A leucine on a helix of the archaeal phosphocarrier protein HPr, part of the phosphotransferase system, sits in the middle of the site this antibody Fv is modelled against. Every effect on binding described here comes from a prediction model's assessment of the interface, so structures and outcomes alike are computed, not measured.

Target sequence: MKTLKVKVSNRSGLHARPAAVFVQTARKFKSRITVRKLDKAADSKNILQLLALGVDMGDEIEIVAEGPDEEEAIAELGKLLTEVLPSIDK

Starting antibody: VH: EVQLVQSGAEVKKPGSSVKVSCKASGYTFSDSDISWVRQAPGQGLEWMGVILPISGNTNYAQKFQGRVTITADESTSTAYMELSSLRSEDTAVYYCARIPEEYDTVMDYWGQGTLVTVSS VL: NFMLTQPHSVSESPGKTVTISCTRSSGDFGWLNFQWYQQRPGSAPTTVIYENNKRPSGVPDRFSGSIDSSSNSASLTISGLKTEDEADYYCQSLDVSRMAFVFGGGTKLTVL

In silico complex, binder last:
């Protein structure tokens, strides 16, 4: 099990196209990947759950990956949240 | 076997409300979402809203915002759709449909439909 | 907000192949995930294709789905047409910007 805490800094958070990109990226991995916000959680591979989680710019989330590619999943999703999404969704 | 069984047909007057039930069986109720879709006579399918029973979160089509309320009762494995301020154009067959957790955008099982007739 | 556009009707002879198109209008196209439903008169819809090209158990392999990202569209193809395939067909997708399900207007398939 690997975890990463990230403060979301892209303008749209995990809504609209950024949410779709996040889900599509998460689906590349075999690991079970969960996004947590406070006392709520969403399956990172489920677009309805992720959208309903309501992650906005400035929110802190925790990504939890469990599986054979958990380290790669955390690394790529971390880069997506800290580098890629902030650069394309201003 | 997954089943969604809806309440029976209703005849309503304009300005009243209707509440349609959808009882789910054959799966763990909170593991899937429930969507509501209607179909006016001779017309196509029109999405109304969705509820995620595990959290109670809902989302409604803009057309129905303010008139529709979708709820779920996990203890009875039943979802409800209530539509208020009924008009004649609300005459339709109302369906509930399951969105499975693993295939998050498909409606894989549908209820039998509930005819709601709004007559003056 | 996007719309899904389908032809109003299509017809073809038994044993032939038909393709039903479903085109998304403008809007956020970052999510290419289409479903197809069959509806016979007086019945609830049933799924024939999900996630663009997958068939539920019990749906014959003469039903197939495809997408074309360059034209922002999906297609349902039915080969070896049978009279029992005569039905209404609806495409559906999710508008991720609104968390809203969108149905196409439906296509009446006639097998002559």
């Amino acid at each position: 099990m690997k975890t990463l805490k990230v403060k979301v800094s892209n303008r749209s958070g995990l809504h609209a196209r950024p949410a779709a990109v996040f889900v599509q990226t998460a689906r590349k991995f075999k690991s079970r990947i969960t996004v947590r916000k406070l006392d709520k959680a969403a399956d990172s591979k489920n677009i309805l759950q992720l959208l309903a989680l309501g992650v906005d710019m400035g929110d802190e989330i925790e990504i939890v990956a469990e599986g054979p590619d958990e380290e790669e999943a955390i690394a790529e999703l971390g880069k997506l949240l800290t580098e890629v999404l902030p650069s394309i969704d201003k | 076997e997954v089943q969604l069984v809806q309440s029976g047909a209703e005849v309503k007057k304009p300005g009243s409300s209707v509440k349609v039930s959808c009882k789910a069986s054959g799966y763990t109720f909170s593991d899937s979402d429930i969507s509501w879709v209607r179909q006016a006579p001779g017309q196509g399918l029109e999405w109304m809203g969705v509820i995620l029973p595990i959290s109670g979160n809902t989302n409604y089509a803009q057309k129905f915002q303010g008139r529709v309320t979708i709820t779920a009762d996990e203890s009875t494995s039943t979802a409800y759709m209530e539509l208020s301020s009924l008009r004649s154009e609300d005459t339709a067959v109302y369906y509930c449909a399951r969105i499975p957790e693993e295939y998050d955008t498909v409606m894989d099982y549908w209820g039998q439909g509930t005819l709601v007739t709004v007559s003056s | 907000n996007f719309m899904l556009t389908q032809p109003h009707s299509v017809s073809e002879s038994p044993g032939k192949t038909v393709t039903i198109s479903c085109t998304r209008s403008s809007g956020d196209f970052g999510w290419l995930n289409f479903q197809w439903y069959q509806q016979r008169p007086g019945s609830a819809p049933t799924t024939v294709i999900y996630e663009n090209n997958k068939r539920p158990s019990g749906v014959p392999d003469r039903f197939s789905g495809s997408i074309d990202s360059s034209s922002n569209s999906a297609s349902l193809t039915i080969s070896g047409l049978k009279t029992e395939d005569e039905a209404d067909y609806y495409c559906q997708s999710l508008d991720v910007s609104r968390m809203a399900f969108v149905f196409g207007g439906g296509t009446k398939l006639t097998v002559l």

HC and LC mark the antibody's heavy and light chains, each numbered sequentially rather than by an antibody scheme. That leucine is HPr Leu48, which forms a hydrophobic patch with Ile47, Leu51 and Ala52. A second target helix presents Ala20, Val23, Gln24 and the positively charged Arg27. Each candidate is compared with its parent, the best design so far.

## Candidate 1: HC 104 and LC 96

Changing HC aspartate 104 to tyrosine and LC valine 96 to isoleucine makes the modelled interaction much weaker. In the parent, HC Asp104 in CDR-H3 forms a salt bridge with HPr Arg27 and a hydrogen bond to the Ile47 backbone, while LC Val96 in CDR-L3 rests against HPr Ala16 and Ile47. The candidate cannot be placed reliably on the target. Losing the aspartate's charge is a plausible cause, but the two substitutions cannot be separated.

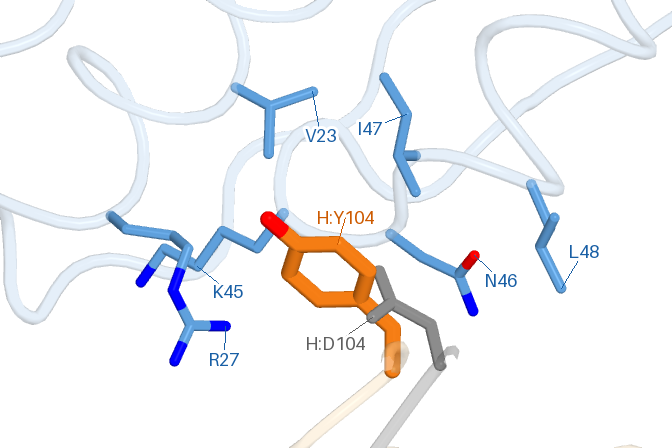
HC aspartate 104 to tyrosine, with the old side chain in gray, the new one in orange and HPr residues, including Arg27, Asn46 and Ile47, in blue. In every panel, a dashed line is a polar contact in that particular model; only those that persist from model to model count as bonds in the text.

## Candidate 2: HC 104 and LC 94

HC aspartate 104 to glutamine, paired with LC leucine 94 to tryptophan, is computed to be unfavorable. The neutral glutamine replaces the salt bridge to HPr Arg27 with a hydrogen bond. In CDR-L3, the tryptophan meets HPr Ile47 and Leu51, where leucine met Ile47 and Leu48. The antibody also docks differently, so neither local change can take the blame alone.

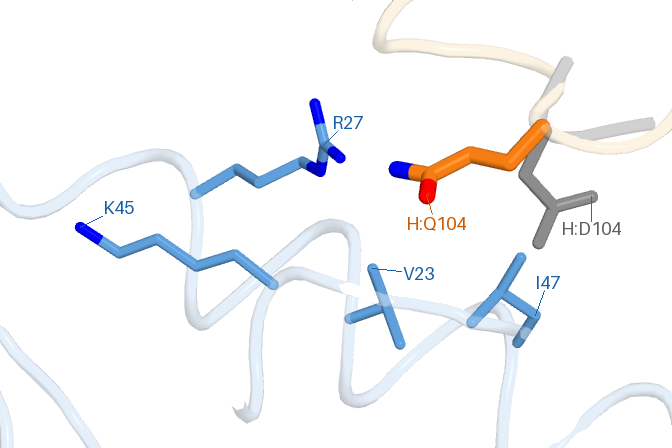
HC aspartate 104 to glutamine near HPr Val23, Arg27 and Ile47, with the parent overlaid on the new pose.

## Candidate 3: LC 101

With LC phenylalanine 101 to isoleucine, the modelled interface deteriorates sharply. The CDR-L3 ring lies against HPr Leu48, whereas the shorter isoleucine finds no lasting contact. HC Asp104 also loses its hydrogen bond to the target backbone. HC Thr105 now touches HPr Leu48, but apparently cannot stand in for the ring.

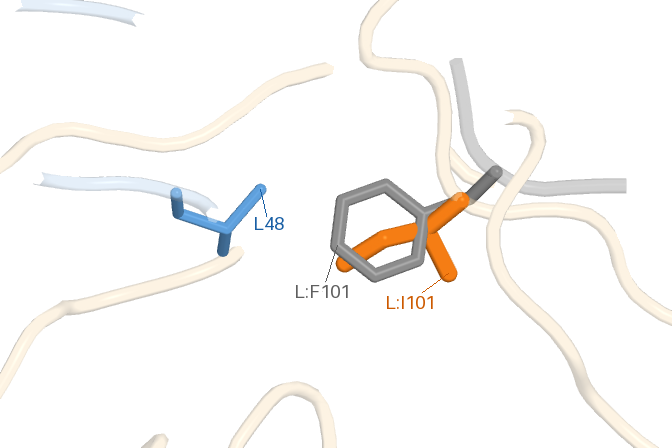
LC phenylalanine 101 to isoleucine beside HPr Leu48.

## Candidate 4: LC 99

The predicted effect of LC methionine 99 to arginine is negative. This CDR-L3 methionine spans HPr Leu48 and Leu51, and arginine keeps only Leu51. HC Asn57 also loses its hydrogen bond to the backbone of HPr Ala52. In this parent, those losses seem to outweigh gains that include a salt bridge from LC Glu51 to HPr Arg27.

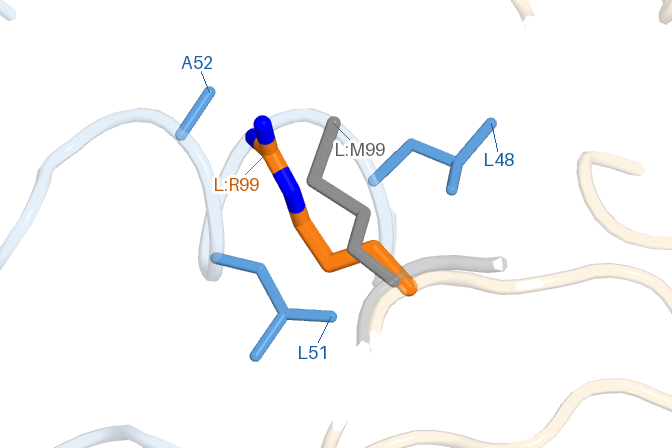
LC methionine 99 to arginine, with HPr Leu48, Leu51 and Ala52.

## Candidate 5: LC 33

Substituting LC asparagine 33 to glutamate leaves the modelled interaction essentially unchanged. The CDR-L1 asparagine only grazes HPr Arg27, while glutamate forms a salt bridge with it, and another appears between LC Asp28 and HPr Arg17. These contacts do not explain the flat result, though the cost of taking charges out of water can cancel their attraction. The starting design remains the parent.

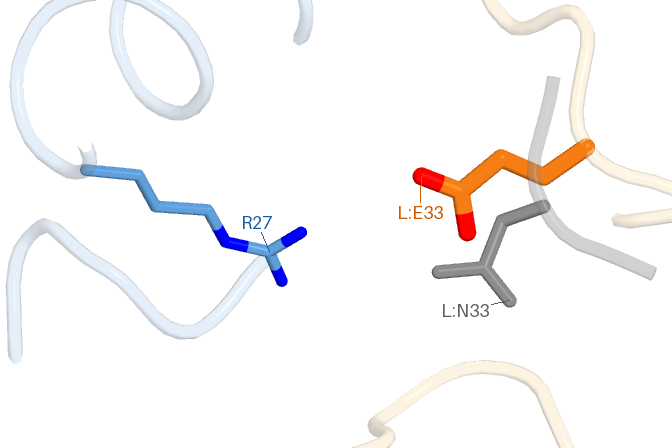
LC asparagine 33 to glutamate next to HPr Arg27.

## Candidate 6: HC 52

HC leucine 52 to glycine is predicted to destabilize the complex severely. The CDR-H2 leucine merely brushes HPr Leu48, Gln49 and Ala52, yet without it no dependable binding arrangement emerges. Such light contacts hardly account for the loss. Glycine may loosen the loop or leave its neighbors unsupported.

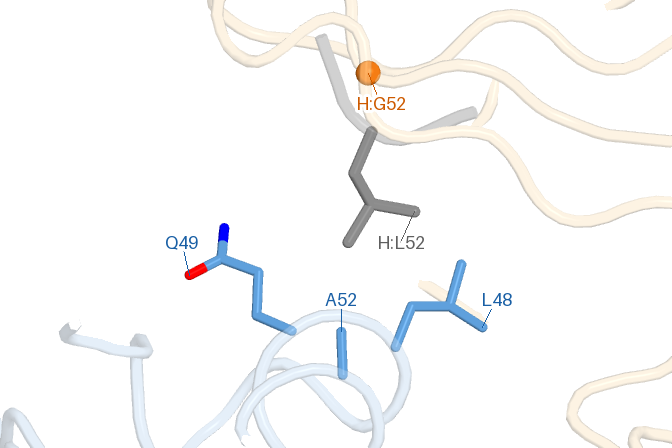
HC leucine 52 to glycine, with HPr Leu48, Gln49 and Ala52.

## Candidate 7: LC 96

After LC valine 96 to phenylalanine, the modelled interaction gets weaker. The ring keeps valine's contacts with HPr Ala16 and Ile47 and adds Ala20, but HC Asn57 loses its hydrogen bond to the target backbone. Extra bulk here may nudge the antibody out of position elsewhere.

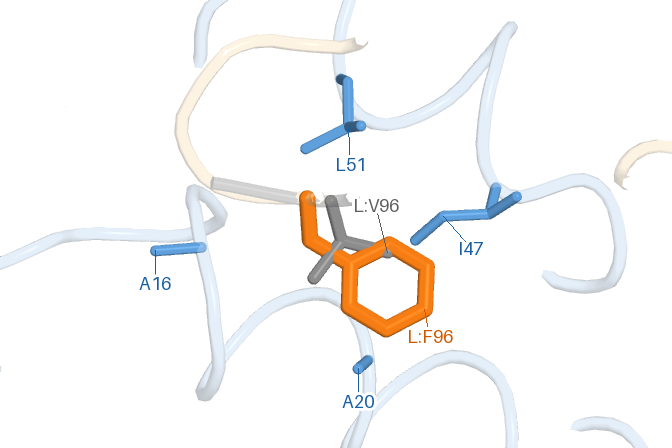
LC valine 96 to phenylalanine among HPr Ala16, Ala20, Ile47 and Leu51.

## Candidate 8: LC 94

With LC leucine 94 to phenylalanine, the modelled interface improves. Phenylalanine holds on to HPr Ile47 and Leu48 and extends to Leu51, which LC Val96 now touches too. The ring seems well sized for this hydrophobic patch. The larger tryptophan missed Leu48, although it came with a second substitution. This candidate becomes the parent.

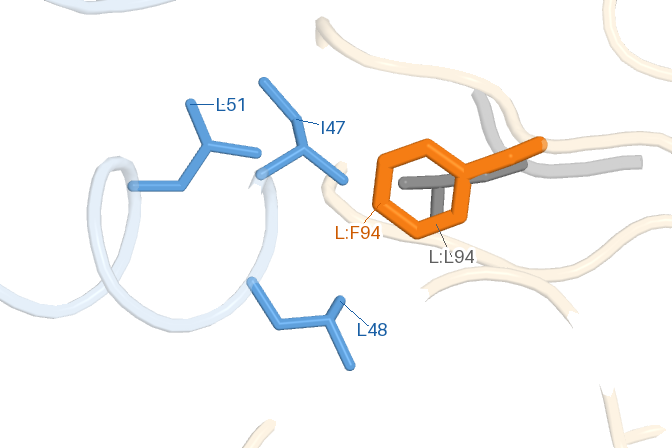
LC leucine 94 to phenylalanine beside HPr Ile47, Leu48 and Leu51.

## Candidate 9: HC 52 and LC 28

Together, HC leucine 52 to histidine and LC aspartate 28 to tryptophan are computed to be strongly unfavorable. In this parent, HC Leu52 sits against HPr Leu48 and Gln49. The more polar histidine loses that contact, and nearby HC Asn57 lets go of HPr Ala52. The CDR-L1 tryptophan reaches HPr Arg17, Ala20 and Val21, where aspartate had no consistent partner. Disruption of CDR-H2 would fit the glycine result, but the tryptophan may contribute.

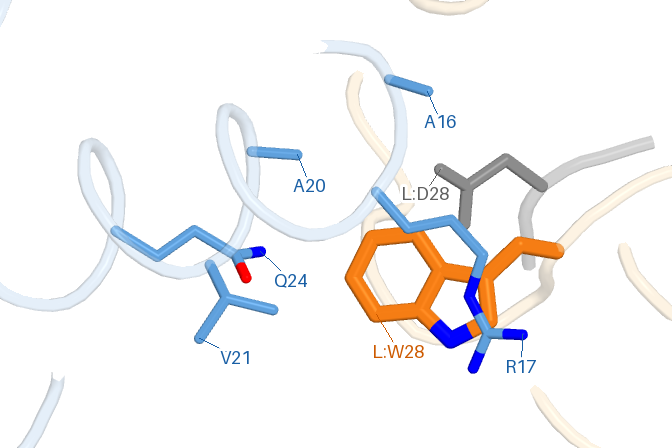
LC aspartate 28 to tryptophan near HPr Arg17, Ala20 and Val21.

## Candidate 10: LC 33

LC asparagine 33 to tyrosine is predicted to stabilize the complex. Asparagine has no persistent target contact in the parent, while tyrosine hydrogen-bonds to HPr Arg27. HC Asp33 and HC Val50 also settle against HPr Leu48, though some packing is lost elsewhere. Since glutamate reached the same arginine without benefit in an earlier parent, tyrosine's shape or the accompanying repacking may matter more than the polar bond alone. The substitution is carried forward.

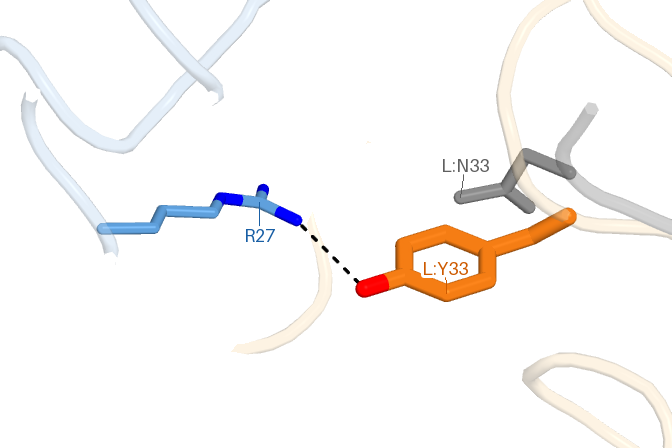
LC asparagine 33 to tyrosine next to HPr Arg27.

## Candidate 11: LC 98 and LC 99

Combining LC arginine 98 to threonine with LC methionine 99 to arginine has a positive predicted effect. Neither residue at LC 98 steadily engages the target. LC Arg99 keeps methionine's contacts with HPr Leu51 and Ala52 but gives up Leu48, as do several HC residues. Meanwhile, HC Asn57 regains its packing against HPr Ala52, and LC Asp28 gains a backbone hydrogen bond to HPr Arg17.

Arginine at LC 99 was unfavorable alone in the starting design, so context matters. Removing the adjacent positive charge may help accommodate it, or the intervening substitutions may. The contacts do not settle this. Both changes enter the parent.

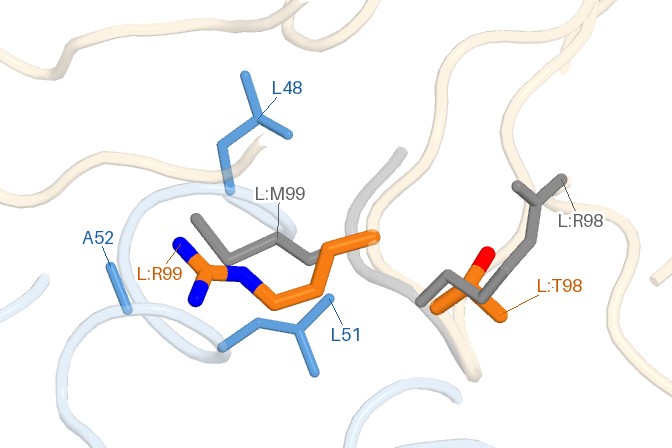
LC arginine 98 to threonine and methionine 99 to arginine, with HPr Leu48, Leu51 and Ala52.

## Candidate 12: LC 29 and LC 99

LC phenylalanine 29 to isoleucine plus LC arginine 99 to threonine makes the modelled interaction far weaker. Isoleucine loses the CDR-L1 ring's contact with HPr Ala16. The short threonine only skims HPr Leu48 and Leu51, where arginine lay against Leu51 and Ala52. Neighboring CDR-L1 contacts with HPr Arg17 and Gln24 also disappear. Lost reach at either position could be responsible.

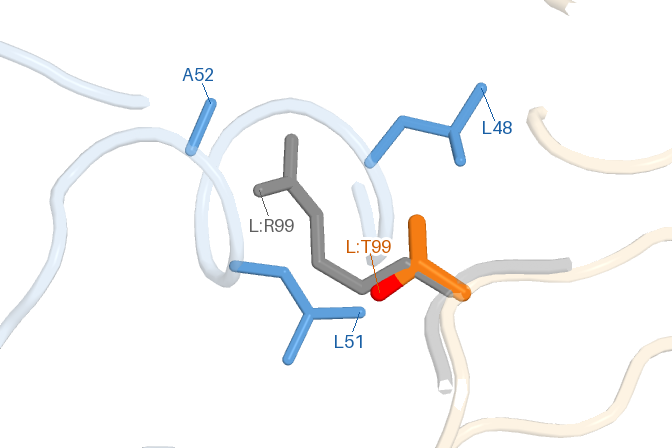
LC arginine 99 to threonine beside HPr Leu48, Leu51 and Ala52.

## Candidate 13: LC 32 and LC 101

When LC leucine 32 to histidine accompanies LC phenylalanine 101 to tryptophan, the modelled interface deteriorates greatly. Both positions keep their partners, HPr Gln24 and Leu48 respectively. However, HC Ile99 comes away from HPr Leu48, and HC Asn57 and LC Arg99 from HPr Ala52. The larger tryptophan may crowd the center of the interface, though histidine's share is unknown.

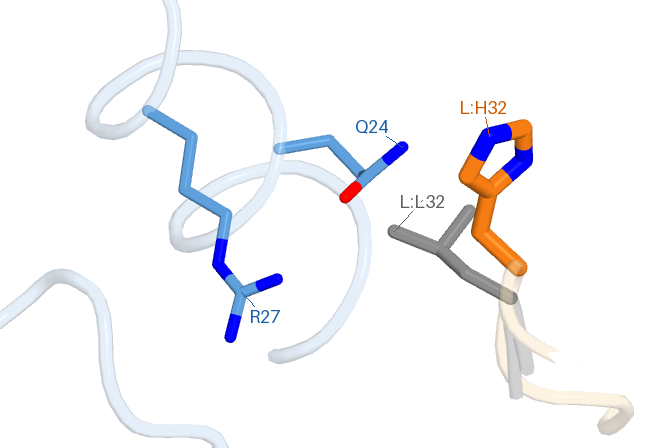
LC leucine 32 to histidine near HPr Gln24 and Arg27.

## Candidate 14: HC 57

HC asparagine 57 to leucine is computed to be unfavorable. Both side chains touch HPr Ala52 from CDR-H2, so the contacts offer no explanation. A polar amide may simply suit this edge of the patch better.

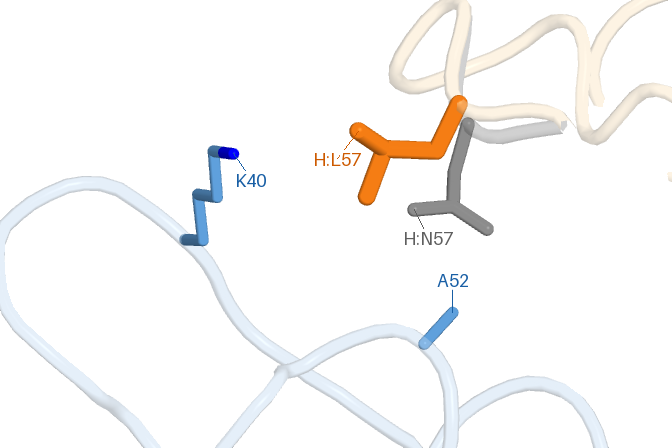
HC asparagine 57 to leucine, with HPr Lys40 and Ala52.

## Candidate 15: LC 31

For LC tryptophan 31 to threonine, the predicted effect is strongly negative. The broad CDR-L1 ring covers HPr Ala20, Val23, Gln24 and Ile47, bridging the two helices. Threonine appears too small to do this and holds no stable contact. New polar bonds elsewhere, including a salt bridge from LC Glu51 to HPr Arg27, do not compensate.

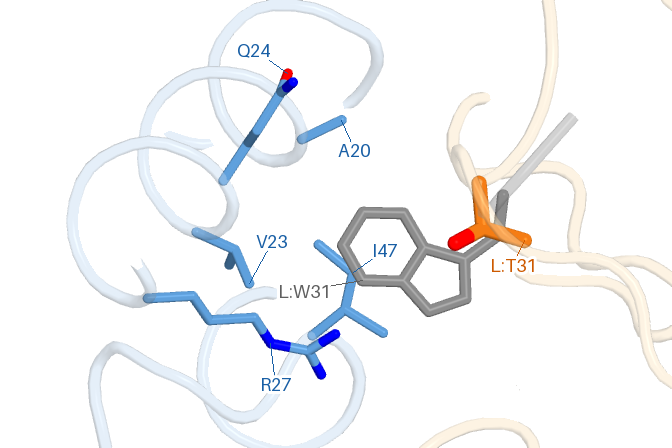
LC tryptophan 31 to threonine among HPr Ala20, Val23, Gln24 and Ile47.

## Candidate 16: LC 31

LC tryptophan 31 to serine is predicted to destabilize the complex greatly. Serine, like threonine, loses all the ring's contacts, supporting the inference that this spot needs a large, mostly nonpolar surface. The parent keeps its tryptophan.

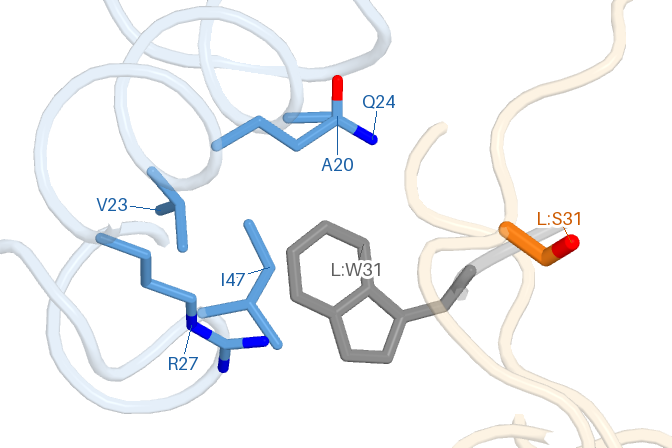
LC tryptophan 31 to serine, with HPr Ala20, Val23, Gln24 and Ile47.

## What HPr wants from a binder

The best design is candidate 11, whose modelled interaction is far stronger than the starting antibody's and whose interface is confidently predicted. It carries LC Tyr33, Phe94, Thr98 and Arg99, with the HC unchanged.

Final sequence: VH: EVQLVQSGAEVKKPGSSVKVSCKASGYTFSDSDISWVRQAPGQGLEWMGVILPISGNTNYAQKFQGRVTITADESTSTAYMELSSLRSEDTAVYYCARIPEEYDTVMDYWGQGTLVTVSS VL: NFMLTQPHSVSESPGKTVTISCTRSSGDFGWLYFQWYQQRPGSAPTTVIYENNKRPSGVPDRFSGSIDSSSNSASLTISGLKTEDEADYYCQSFDVSTRAFVFGGGTKLTVL

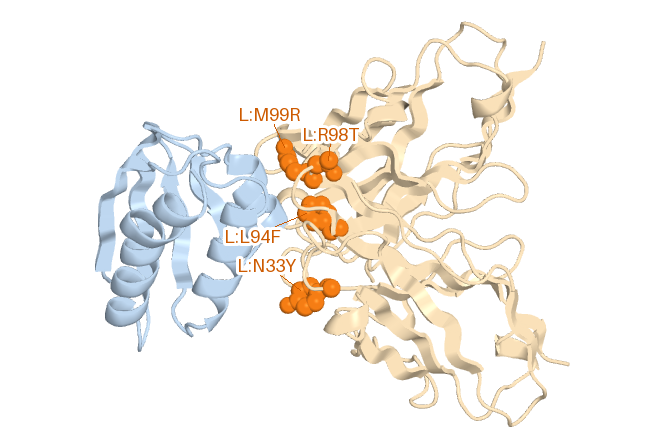
The whole final complex, with HPr in pale blue, the antibody in pale orange and side chains that differ from the start as orange spheres.

The predictions favor well-fitted aromatic rings on the target's hydrophobic surface: LC Trp31 between the helices, LC Phe94 across HPr Ile47, Leu48 and Leu51, and LC Phe101 on HPr Leu48. Around HPr Arg27, they favor tyrosine at LC 33 and, on evidence from paired substitutions only, keeping aspartate at HC 104. Leucine at HC 52, asparagine at HC 57 and a compact valine at LC 96 complete the fit. Arginine at LC 99 is favored only as tested alongside LC Thr98 in the later parent.

They argue against shrinking LC Trp31, LC Phe101 or HC Leu52, and against a bulky ring at LC 96. On this target, an added contact or salt bridge is not enough by itself to strengthen predicted binding, so each side chain is best judged by how the whole interface settles around it.